# Reading an antibody interface on an ABM domain protein

## The target and its site

What is the target? It is an ABM domain-containing protein from Actinomycetota, and the sequence shown may be only one domain of it. ABM stands for antibiotic biosynthesis monooxygenase, the enzyme family that gives the domain its name.

Target sequence: MHAVVARSTINDFERGRQYLREKGIPSISQAPGFVAAQWVRLDEKTGTSMLTFESEEAANAAAEMLRTNPPAGDAVTINSIEVGEVVERV

What binds it? The binder is an antibody Fv, a heavy and a light variable domain. Residues are numbered sequentially along each chain as shown, not by an antibody numbering scheme.

Starting design: VH: QVHLVQSGSELKKPGASVKVSCKASGYNYTIYNVKWVRQAPGQGLEWMGWINEFIGKTAYAQGFTGRFVFSLDTSVDTAFLEISSLKTEDTGIYYCATRVVDIDKLDEDGSAYEDVWGRGTLVTVSS VL: QSVLTQPPSASGTPGQSVNISCSGSSSKFGEYVVYWYQQLPGTAPKLLIYREKPAHSGVPDRFSGSKSDTSASLAISGLRSEDEADYYCATLDLKTLKQLFGGGTKLTVL

This is the structural model for those sequences.
Amino acid sequence: MHAVVARSTINDFERGRQYLREKGIPSISQAPGFVAAQWVRLDEKTGTSMLTFESEEAANAAAEMLRTNPPAGDAVTINSIEVGEVVERV
Amino acid sequence: QVHLVQSGSELKKPGASVKVSCKASGYNYTIYNVKWVRQAPGQGLEWMGWINEFIGKTAYAQGFTGRFVFSLDTSVDTAFLEISSLKTEDTGIYYCATRVVDIDKLDEDGSAYEDVWGRGTLVTVSS
Amino acid sequence: QSVLTQPPSASGTPGQSVNISCSGSSSKFGEYVVYWYQQLPGTAPKLLIYREKPAHSGVPDRFSGSKSDTSASLAISGLRSEDEADYYCATLDLKTLKQLFGGGTKLTVL
């Protein structure tokens, strides 16, 4: 398993959360090999996410899509997107 | 509840073409992924491939790389399977399926995923 | 090319346990994700098992899966007459994201 790890700036939390529920989750969860995800609010303006995929190829394809087509408009700014191996999971 | 409604049975002659439709309804979000599965009479399931418009990619199983074309119109949540140059061995039931997340079940002990199948479209190719 | 081999049939009596095997010809079988589908007569397949666990809350706990580097197994404990169906294993190749179905197993409950 591999994960897409993103760090972001939250410009408008309520609009960002609404976008995530209405569009983000329903779309990213349909990416090939998608397993699970967590979106975490670290503080008022800072977010991170981990999107877990069955394989590195699946994670890389999703990461490429997110880099070229950021999903949240101006509500959330994605600052970085990285792909790494999931070492352990429960 | 997500439902996949497939177009009706088709009776065709060898060499003709057919286009099977698969429309999603009862899901409040866009459908991006559809797979196709063939079942010849009295036979097992054959995976034909998938189309995924979220990443803009299509994959075909080895025996389905030629005469078979998938498309997905996300504006009306309808997938299509087009088969050209039909052969008698193309006779069978063609299923579409999608896998989506039920937003109301995101924290269940199982999967929040719903694996949804159409009822199938019978295509009969006969001289 | 990979082939998934299942026994063509299996049987048991109500209350018994049964195992349905699924073996791959590829040395990479251990790297695949395994699915099990149930197909009741005259109906579309339904996903039953994903990664050795029930795929959703509607799947009874008596259905379970196991997997090794070369094979997978569907276990059904406490057999019931409604379990009489065709069962298919399927694999997902993690590099190509392509699926493959096994030949299917007809389960009869006597």

Where does the antibody sit? The heavy chain covers the target's helical stretch from Arg21 to Gln30 and the loop that follows, Ala31 to Phe34, and it also reaches Met65. The light chain sits mostly beside Glu54, Ser55, Glu57 and Ala58, with Met1 nearby. The site is therefore mixed: greasy patches lie next to charged residues and exposed backbone.

How is any of this known? The structures and binding outcomes here all come from a structure prediction model; none was measured in a laboratory.

## The light-chain edge, CDR-H2 and CDR-H1

What happens when light p.Lys95Asn swaps a long, positively charged side chain in CDR-L3 for a short, neutral one?

Prediction: the mutation is expected to hurt binding, so the starting design remains the current lead. Lys95 has only a marginal contact with target Glu57, and Asn95 has much the same. Losing a positive charge near an acidic residue may matter, but the modelled contacts show little difference. Heavy Asn33 even gains packing against Gln30.

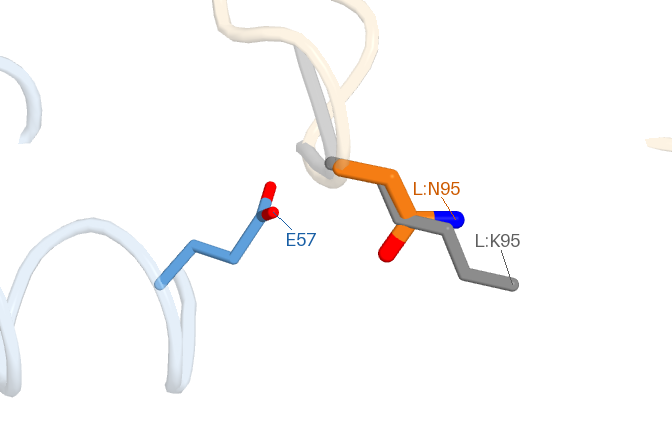
Light p.Lys95Asn beside target Glu57, with the old side chain in gray, the new one in orange and the target residue in blue. These views use one predicted model apiece and draw its polar contacts as dashes; the discussion ignores those that don't recur across predictions.

What if heavy p.Phe54Glu puts a negative charge in place of an aromatic ring in CDR-H2?

Prediction: this variant is predicted to weaken binding greatly, and it is not carried forward. In the current lead, Phe54 packs against target Ser27, Ile28, Ala31 and Met65. With Glu54 the model no longer places the antibody reliably, so there are no new contacts to read. A likely reason is that a charged side chain is poorly suited to a largely nonpolar patch.

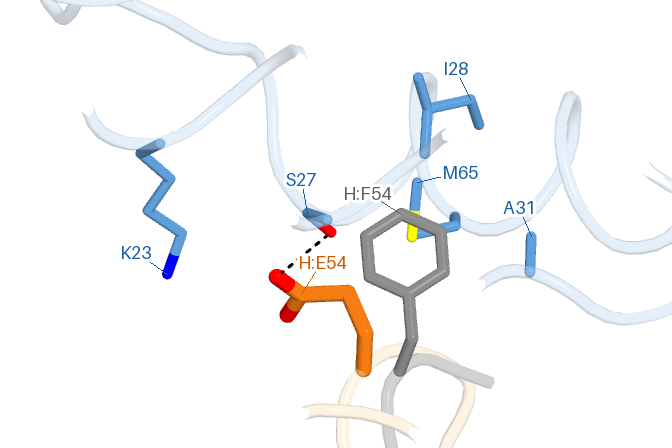
Heavy p.Phe54Glu with target residues Lys23, Ser27, Ile28, Ala31 and Met65.

Does heavy p.Ile31Thr, a smaller and more polar choice in CDR-H1, suit the site?

Prediction: it is expected to hurt, and the current lead keeps Ile31. Both side chains touch target Gln30 only marginally. Elsewhere, heavy Tyr29 loses its packing on Glu22 and heavy Val100 loses its packing on Gln30, while heavy Asn33 gains packing on Gln30. The smaller side chain may support the neighbouring residues less well, though the direct contact does not show it.

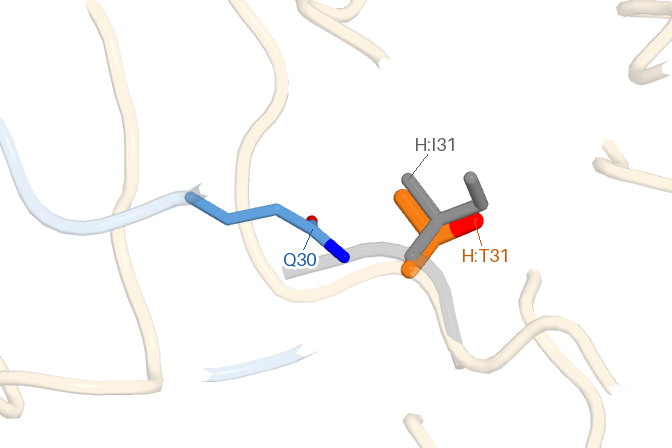
Heavy p.Ile31Thr near target Gln30.

## Light Tyr50 and heavy CDR-H2

What does light p.Tyr50Phe change, given that it removes only a hydroxyl group from a framework residue beside CDR-L2?

Prediction: binding is predicted to weaken, and the mutation is dropped. Tyr50 hydrogen-bonds to target Glu54, whereas Phe50 has no lasting contact with the target. Phenylalanine has no hydroxyl with which to make that bond, which probably accounts for at least part of the loss. Heavy Asp107 gains a salt bridge with Arg21 and heavy Leu106 gains packing there, but heavy Tyr29 and Ile103 each lose a contact.

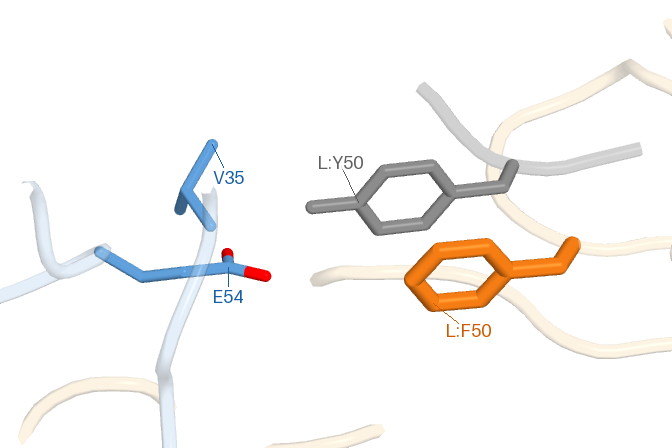
Light p.Tyr50Phe with target residues Val35 and Glu54.

Can heavy p.Asn52Tyr, a much larger and aromatic side chain in CDR-H2, do better than the original?

Prediction: yes, it is expected to help, and this variant becomes the current lead. The Asn52 side chain hydrogen-bonds to the backbone of Gln30 and packs on Pro32. Tyr52 hydrogen-bonds instead to the backbone of Ser27 and packs across Gln30, Ala31, Pro32 and Met65. The broad ring probably covers more of this mixed surface while its hydroxyl keeps a polar contact. Heavy Phe54 gives up Ile28 and Ala31 in the new arrangement.

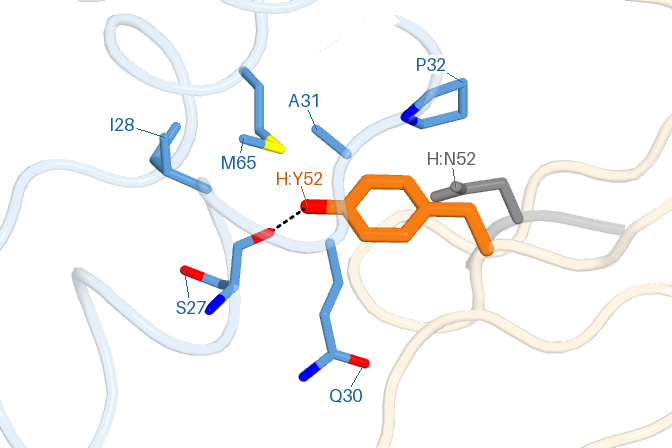
Heavy p.Asn52Tyr with target residues Ser27, Ile28, Gln30, Ala31, Pro32 and Met65.

## CDR-H3 and CDR-H2 around the helix

How much depends on the negative charge in CDR-H3 that heavy p.Asp104Ser removes?

Prediction: the mutation is predicted to weaken binding, so Asp104 stays in the current lead. Asp104 forms a salt bridge with target Arg21, and Ser104 makes no steady contact. Heavy Ile103 next to it also loses its packing on Ile25 and Pro26. Serine carries no charge to pair with arginine, a plausible cause, but the loss at Ile103 may contribute too.

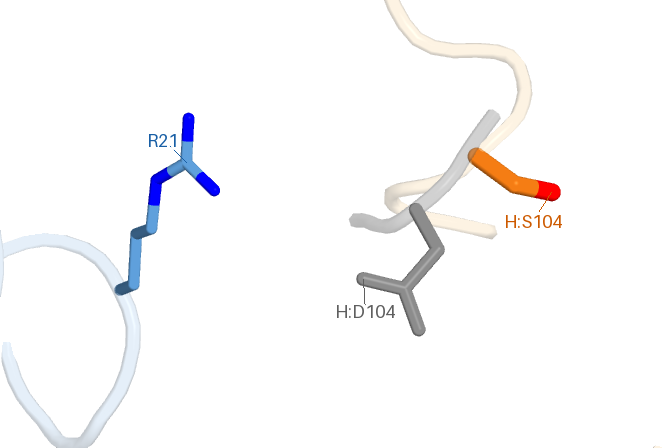
Heavy p.Asp104Ser near target Arg21.

Would heavy p.Tyr52His, a smaller and more polar ring, serve as well as the newly adopted tyrosine?

Prediction: it is expected to hurt badly, and Tyr52 is retained. Tyr52 packs on Gln30, Ala31, Pro32 and Met65 and hydrogen-bonds to the backbone of Ser27. For His52 the model gives no dependable placement. Histidine offers less nonpolar surface than tyrosine, but the earlier asparagine was small and polar as well and still gave a readable interface, so the size of this drop is not explained.

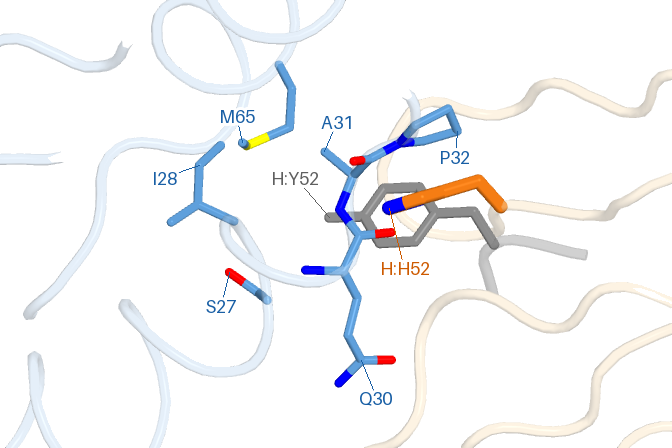
Heavy p.Tyr52His with target residues Ser27, Ile28, Gln30, Ala31, Pro32 and Met65.

Is the aromatic ring at position 54 needed, or will the small aliphatic side chain of heavy p.Phe54Val do?

Prediction: binding is expected to stay about the same, and the current lead is left as it was. Phe54 now packs on target Lys23, Ser27, Met65 and Asn69, while Val54 keeps only Ser27 and Met65. Heavy Val100 picks up packing on Gln30. Nonpolar character seems to matter more here than a ring, which also fits the poor result for glutamate.

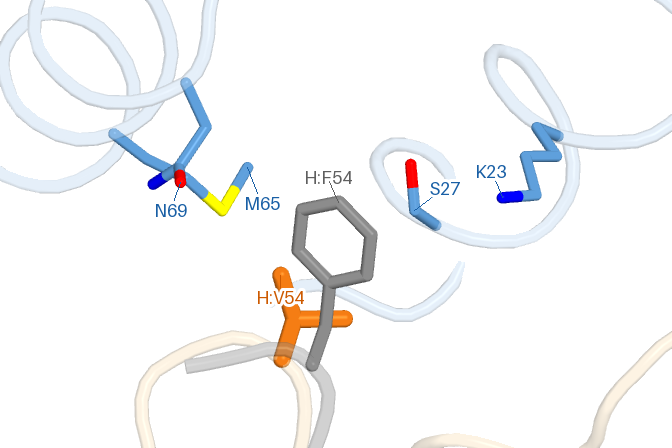
Heavy p.Phe54Val with target residues Lys23, Ser27, Met65 and Asn69.

What is lost when heavy p.Tyr113Phe takes the hydroxyl from a CDR-H3 tyrosine?

Prediction: little or nothing; the variant is predicted to bind about as well as the current lead, which stays in place. Tyr113 packs on target Phe34 and hydrogen-bonds to the backbone of Val35. Phe113 keeps the packing but not the bond. The salt bridge between heavy Asp104 and Arg21 also disappears, so the model appears to tolerate losing both polar contacts here.

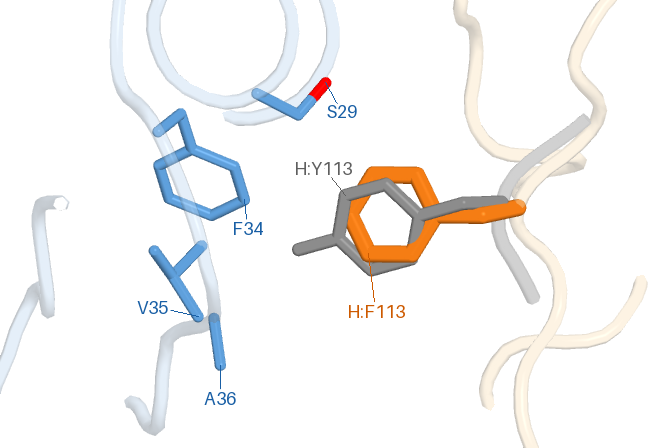
Heavy p.Tyr113Phe with target residues Ser29, Phe34, Val35 and Ala36.

Does heavy p.Ile55Val, a slight trimming of an aliphatic side chain in CDR-H2, make a difference?

Prediction: no real change is expected, and Ile55 is kept. Both side chains pack on target Met65, and the only listed loss is heavy Ile103's packing on Pro26. The two residues are similar in shape and equally nonpolar, which probably explains the even result.

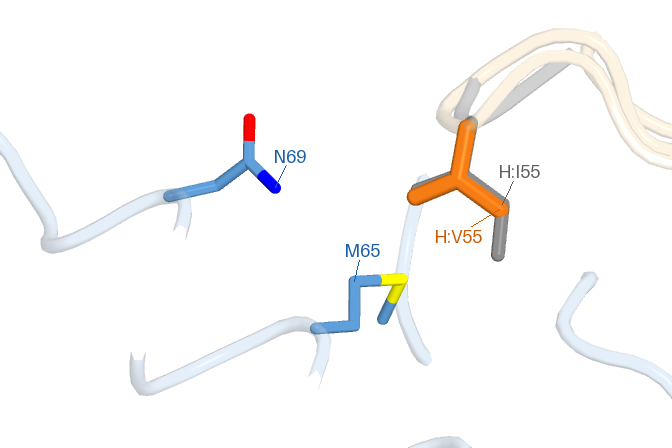
Heavy p.Ile55Val with target residues Met65 and Asn69.

## CDR-H1 and the backbone of CDR-H2

Can heavy p.Tyr32Leu replace a CDR-H1 tyrosine with a side chain that is nonpolar but not aromatic?

Prediction: it is predicted to weaken binding severely, and the current lead keeps Tyr32. That tyrosine packs on target Pro26, Ser27 and Gln30, and its backbone hydrogen-bonds to Gln30. With Leu32 the model finds no trustworthy arrangement. Leucine lacks both the ring and the hydroxyl, so grease alone may not be enough at this position.

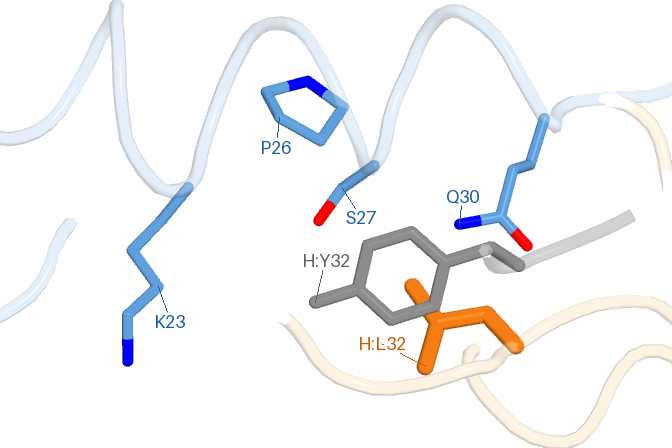
Heavy p.Tyr32Leu with target residues Lys23, Pro26, Ser27 and Gln30.

What follows if heavy p.Ile55Pro places a rigid residue where valine has already been tried?

Prediction: this mutation is expected to hurt binding greatly, and it is rejected. Ile55 packs on Met65, while Pro55 has no steady contact. Heavy Tyr29 and Ile103 both lose packing on Pro26, and Phe54 loses Lys23. Proline restricts the backbone, so it may disturb the loop as well as removing one side chain.

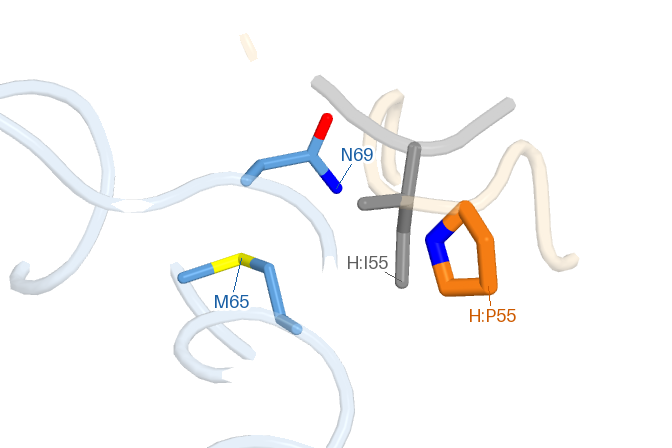
Heavy p.Ile55Pro with target residues Met65 and Asn69.

## CDR-H3 and CDR-L3

Does the slightly longer side chain of heavy p.Val100Leu, in CDR-H3, improve on valine?

Prediction: it is expected to help, and Leu100 joins Tyr52 in the current lead. Val100 has no steady contact in the preceding lead, whereas Leu100 packs on target Gln30. The extra reach probably helps, although valine makes the same contact in some of the other models.

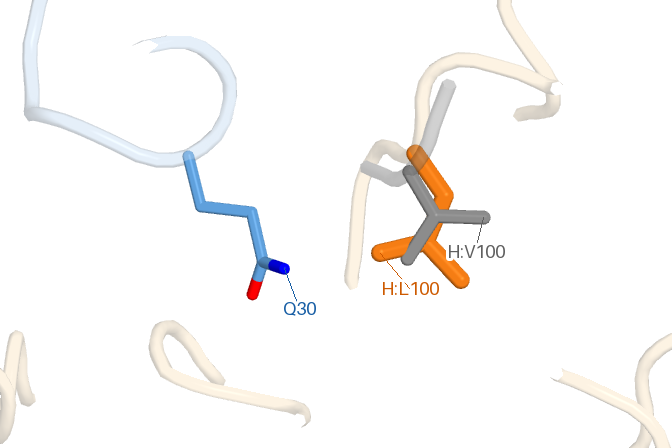
Heavy p.Val100Leu near target Gln30.

Is light p.Leu97Met, a flexible nonpolar replacement in CDR-L3, any different from leucine?

Prediction: binding is expected to hold level, so the current lead does not change. Leu97 packs on target Pro32 and Ala58, while Met97 makes only glancing contact with Pro32, Gly33 and Ser55. Light Leu92 also loses its packing on Glu54. Similar nonpolar character may be enough, though the looser contacts alone would not have suggested an even result.

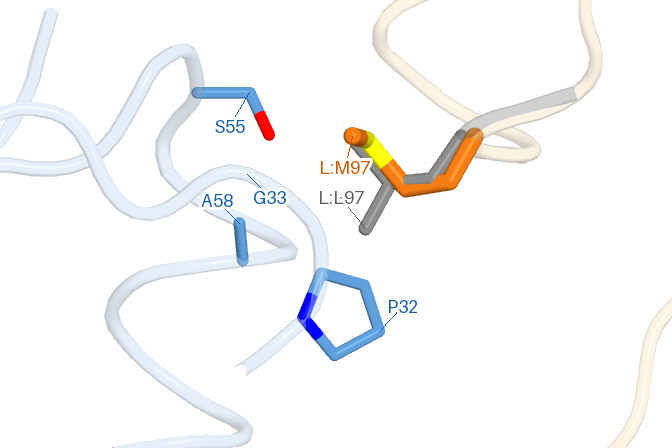
Light p.Leu97Met with target residues Pro32, Gly33, Ser55 and Ala58.

What does light p.Lys98Leu do, exchanging a charged side chain for a nonpolar one near the end of CDR-L3?

Prediction: the mutation is predicted to strengthen binding, and it is carried forward. Neither Lys98 nor Leu98 has a steady contact with the target. The one listed gain is light Leu94 packing on Ser55, beyond the changed residue. The contacts do not really explain the benefit.

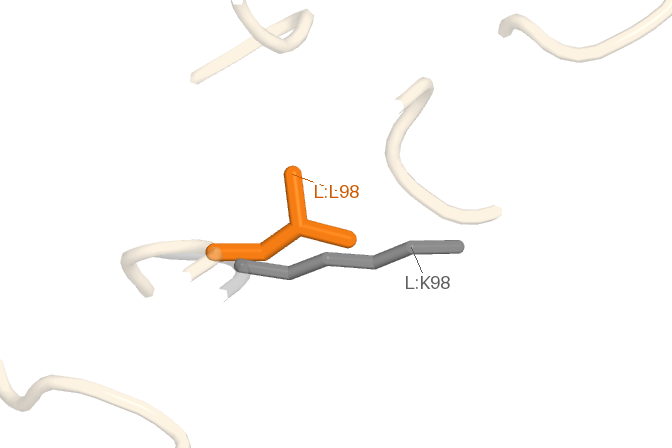
Light p.Lys98Leu, where no target residue is close enough to be drawn.

Which design is best overall? It is the last lead, carrying heavy p.Asn52Tyr + heavy p.Val100Leu + light p.Lys98Leu, and it is predicted to bind far better than the starting design.

Final design: VH: QVHLVQSGSELKKPGASVKVSCKASGYNYTIYNVKWVRQAPGQGLEWMGWIYEFIGKTAYAQGFTGRFVFSLDTSVDTAFLEISSLKTEDTGIYYCATRLVDIDKLDEDGSAYEDVWGRGTLVTVSS VL: QSVLTQPPSASGTPGQSVNISCSGSSSKFGEYVVYWYQQLPGTAPKLLIYREKPAHSGVPDRFSGSKSDTSASLAISGLRSEDEADYYCATLDLKTLLQLFGGGTKLTVL

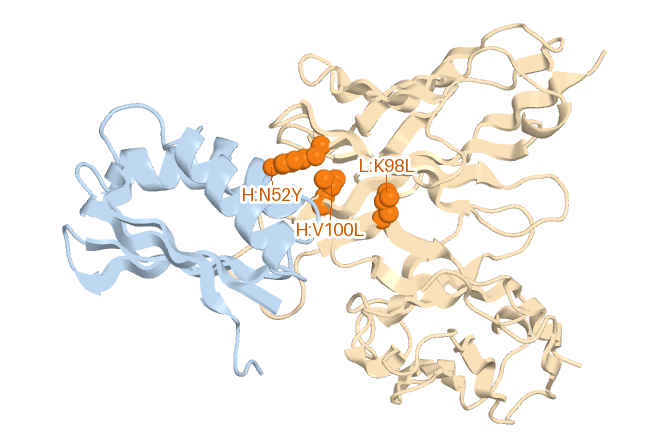
The whole final complex, with the target in pale blue, the binder in pale orange and the side chains that differ from the start as orange spheres.

## What this target wants from a binder

Which positions carry the interface? The predictions favor a heavy chain that lines the target from Arg21 to Phe34 and reaches Met65, with a light chain that holds the edge around Glu54 and Ser55.

What suits the heavy chain? Tyrosine is favored at 52, over both asparagine and histidine, and at 32, over leucine. Position 54 calls for a nonpolar side chain: phenylalanine and valine come out alike, while glutamate is strongly disfavored. At 55, isoleucine and valine are equivalent and proline is to be avoided. Isoleucine is preferred to threonine at 31, and leucine to valine at 100. Position 113 accepts tyrosine or phenylalanine.

What about charge? Aspartate is favored over serine at heavy 104, but its salt bridge with Arg21 also vanishes in the Phe113 variant at no predicted cost, so that bridge may not be the whole story. On the light chain, Tyr50 is worth keeping for its hydrogen bond to Glu54, and Lys95 is preferred to asparagine near Glu57. Light Arg51 forms a salt bridge with Glu54 in the final model, but no mutation tests it.

What remains uncertain? Leucine and methionine perform alike at light 97. Leucine is favored over lysine at light 98 for reasons the contacts leave open, so it is a weak basis for a general rule. Overall, the predictions favor broad, mostly nonpolar side chains over the helix and loop, polar or positively charged ones beside the acidic edge, and no negative charge or proline in the middle of CDR-H2.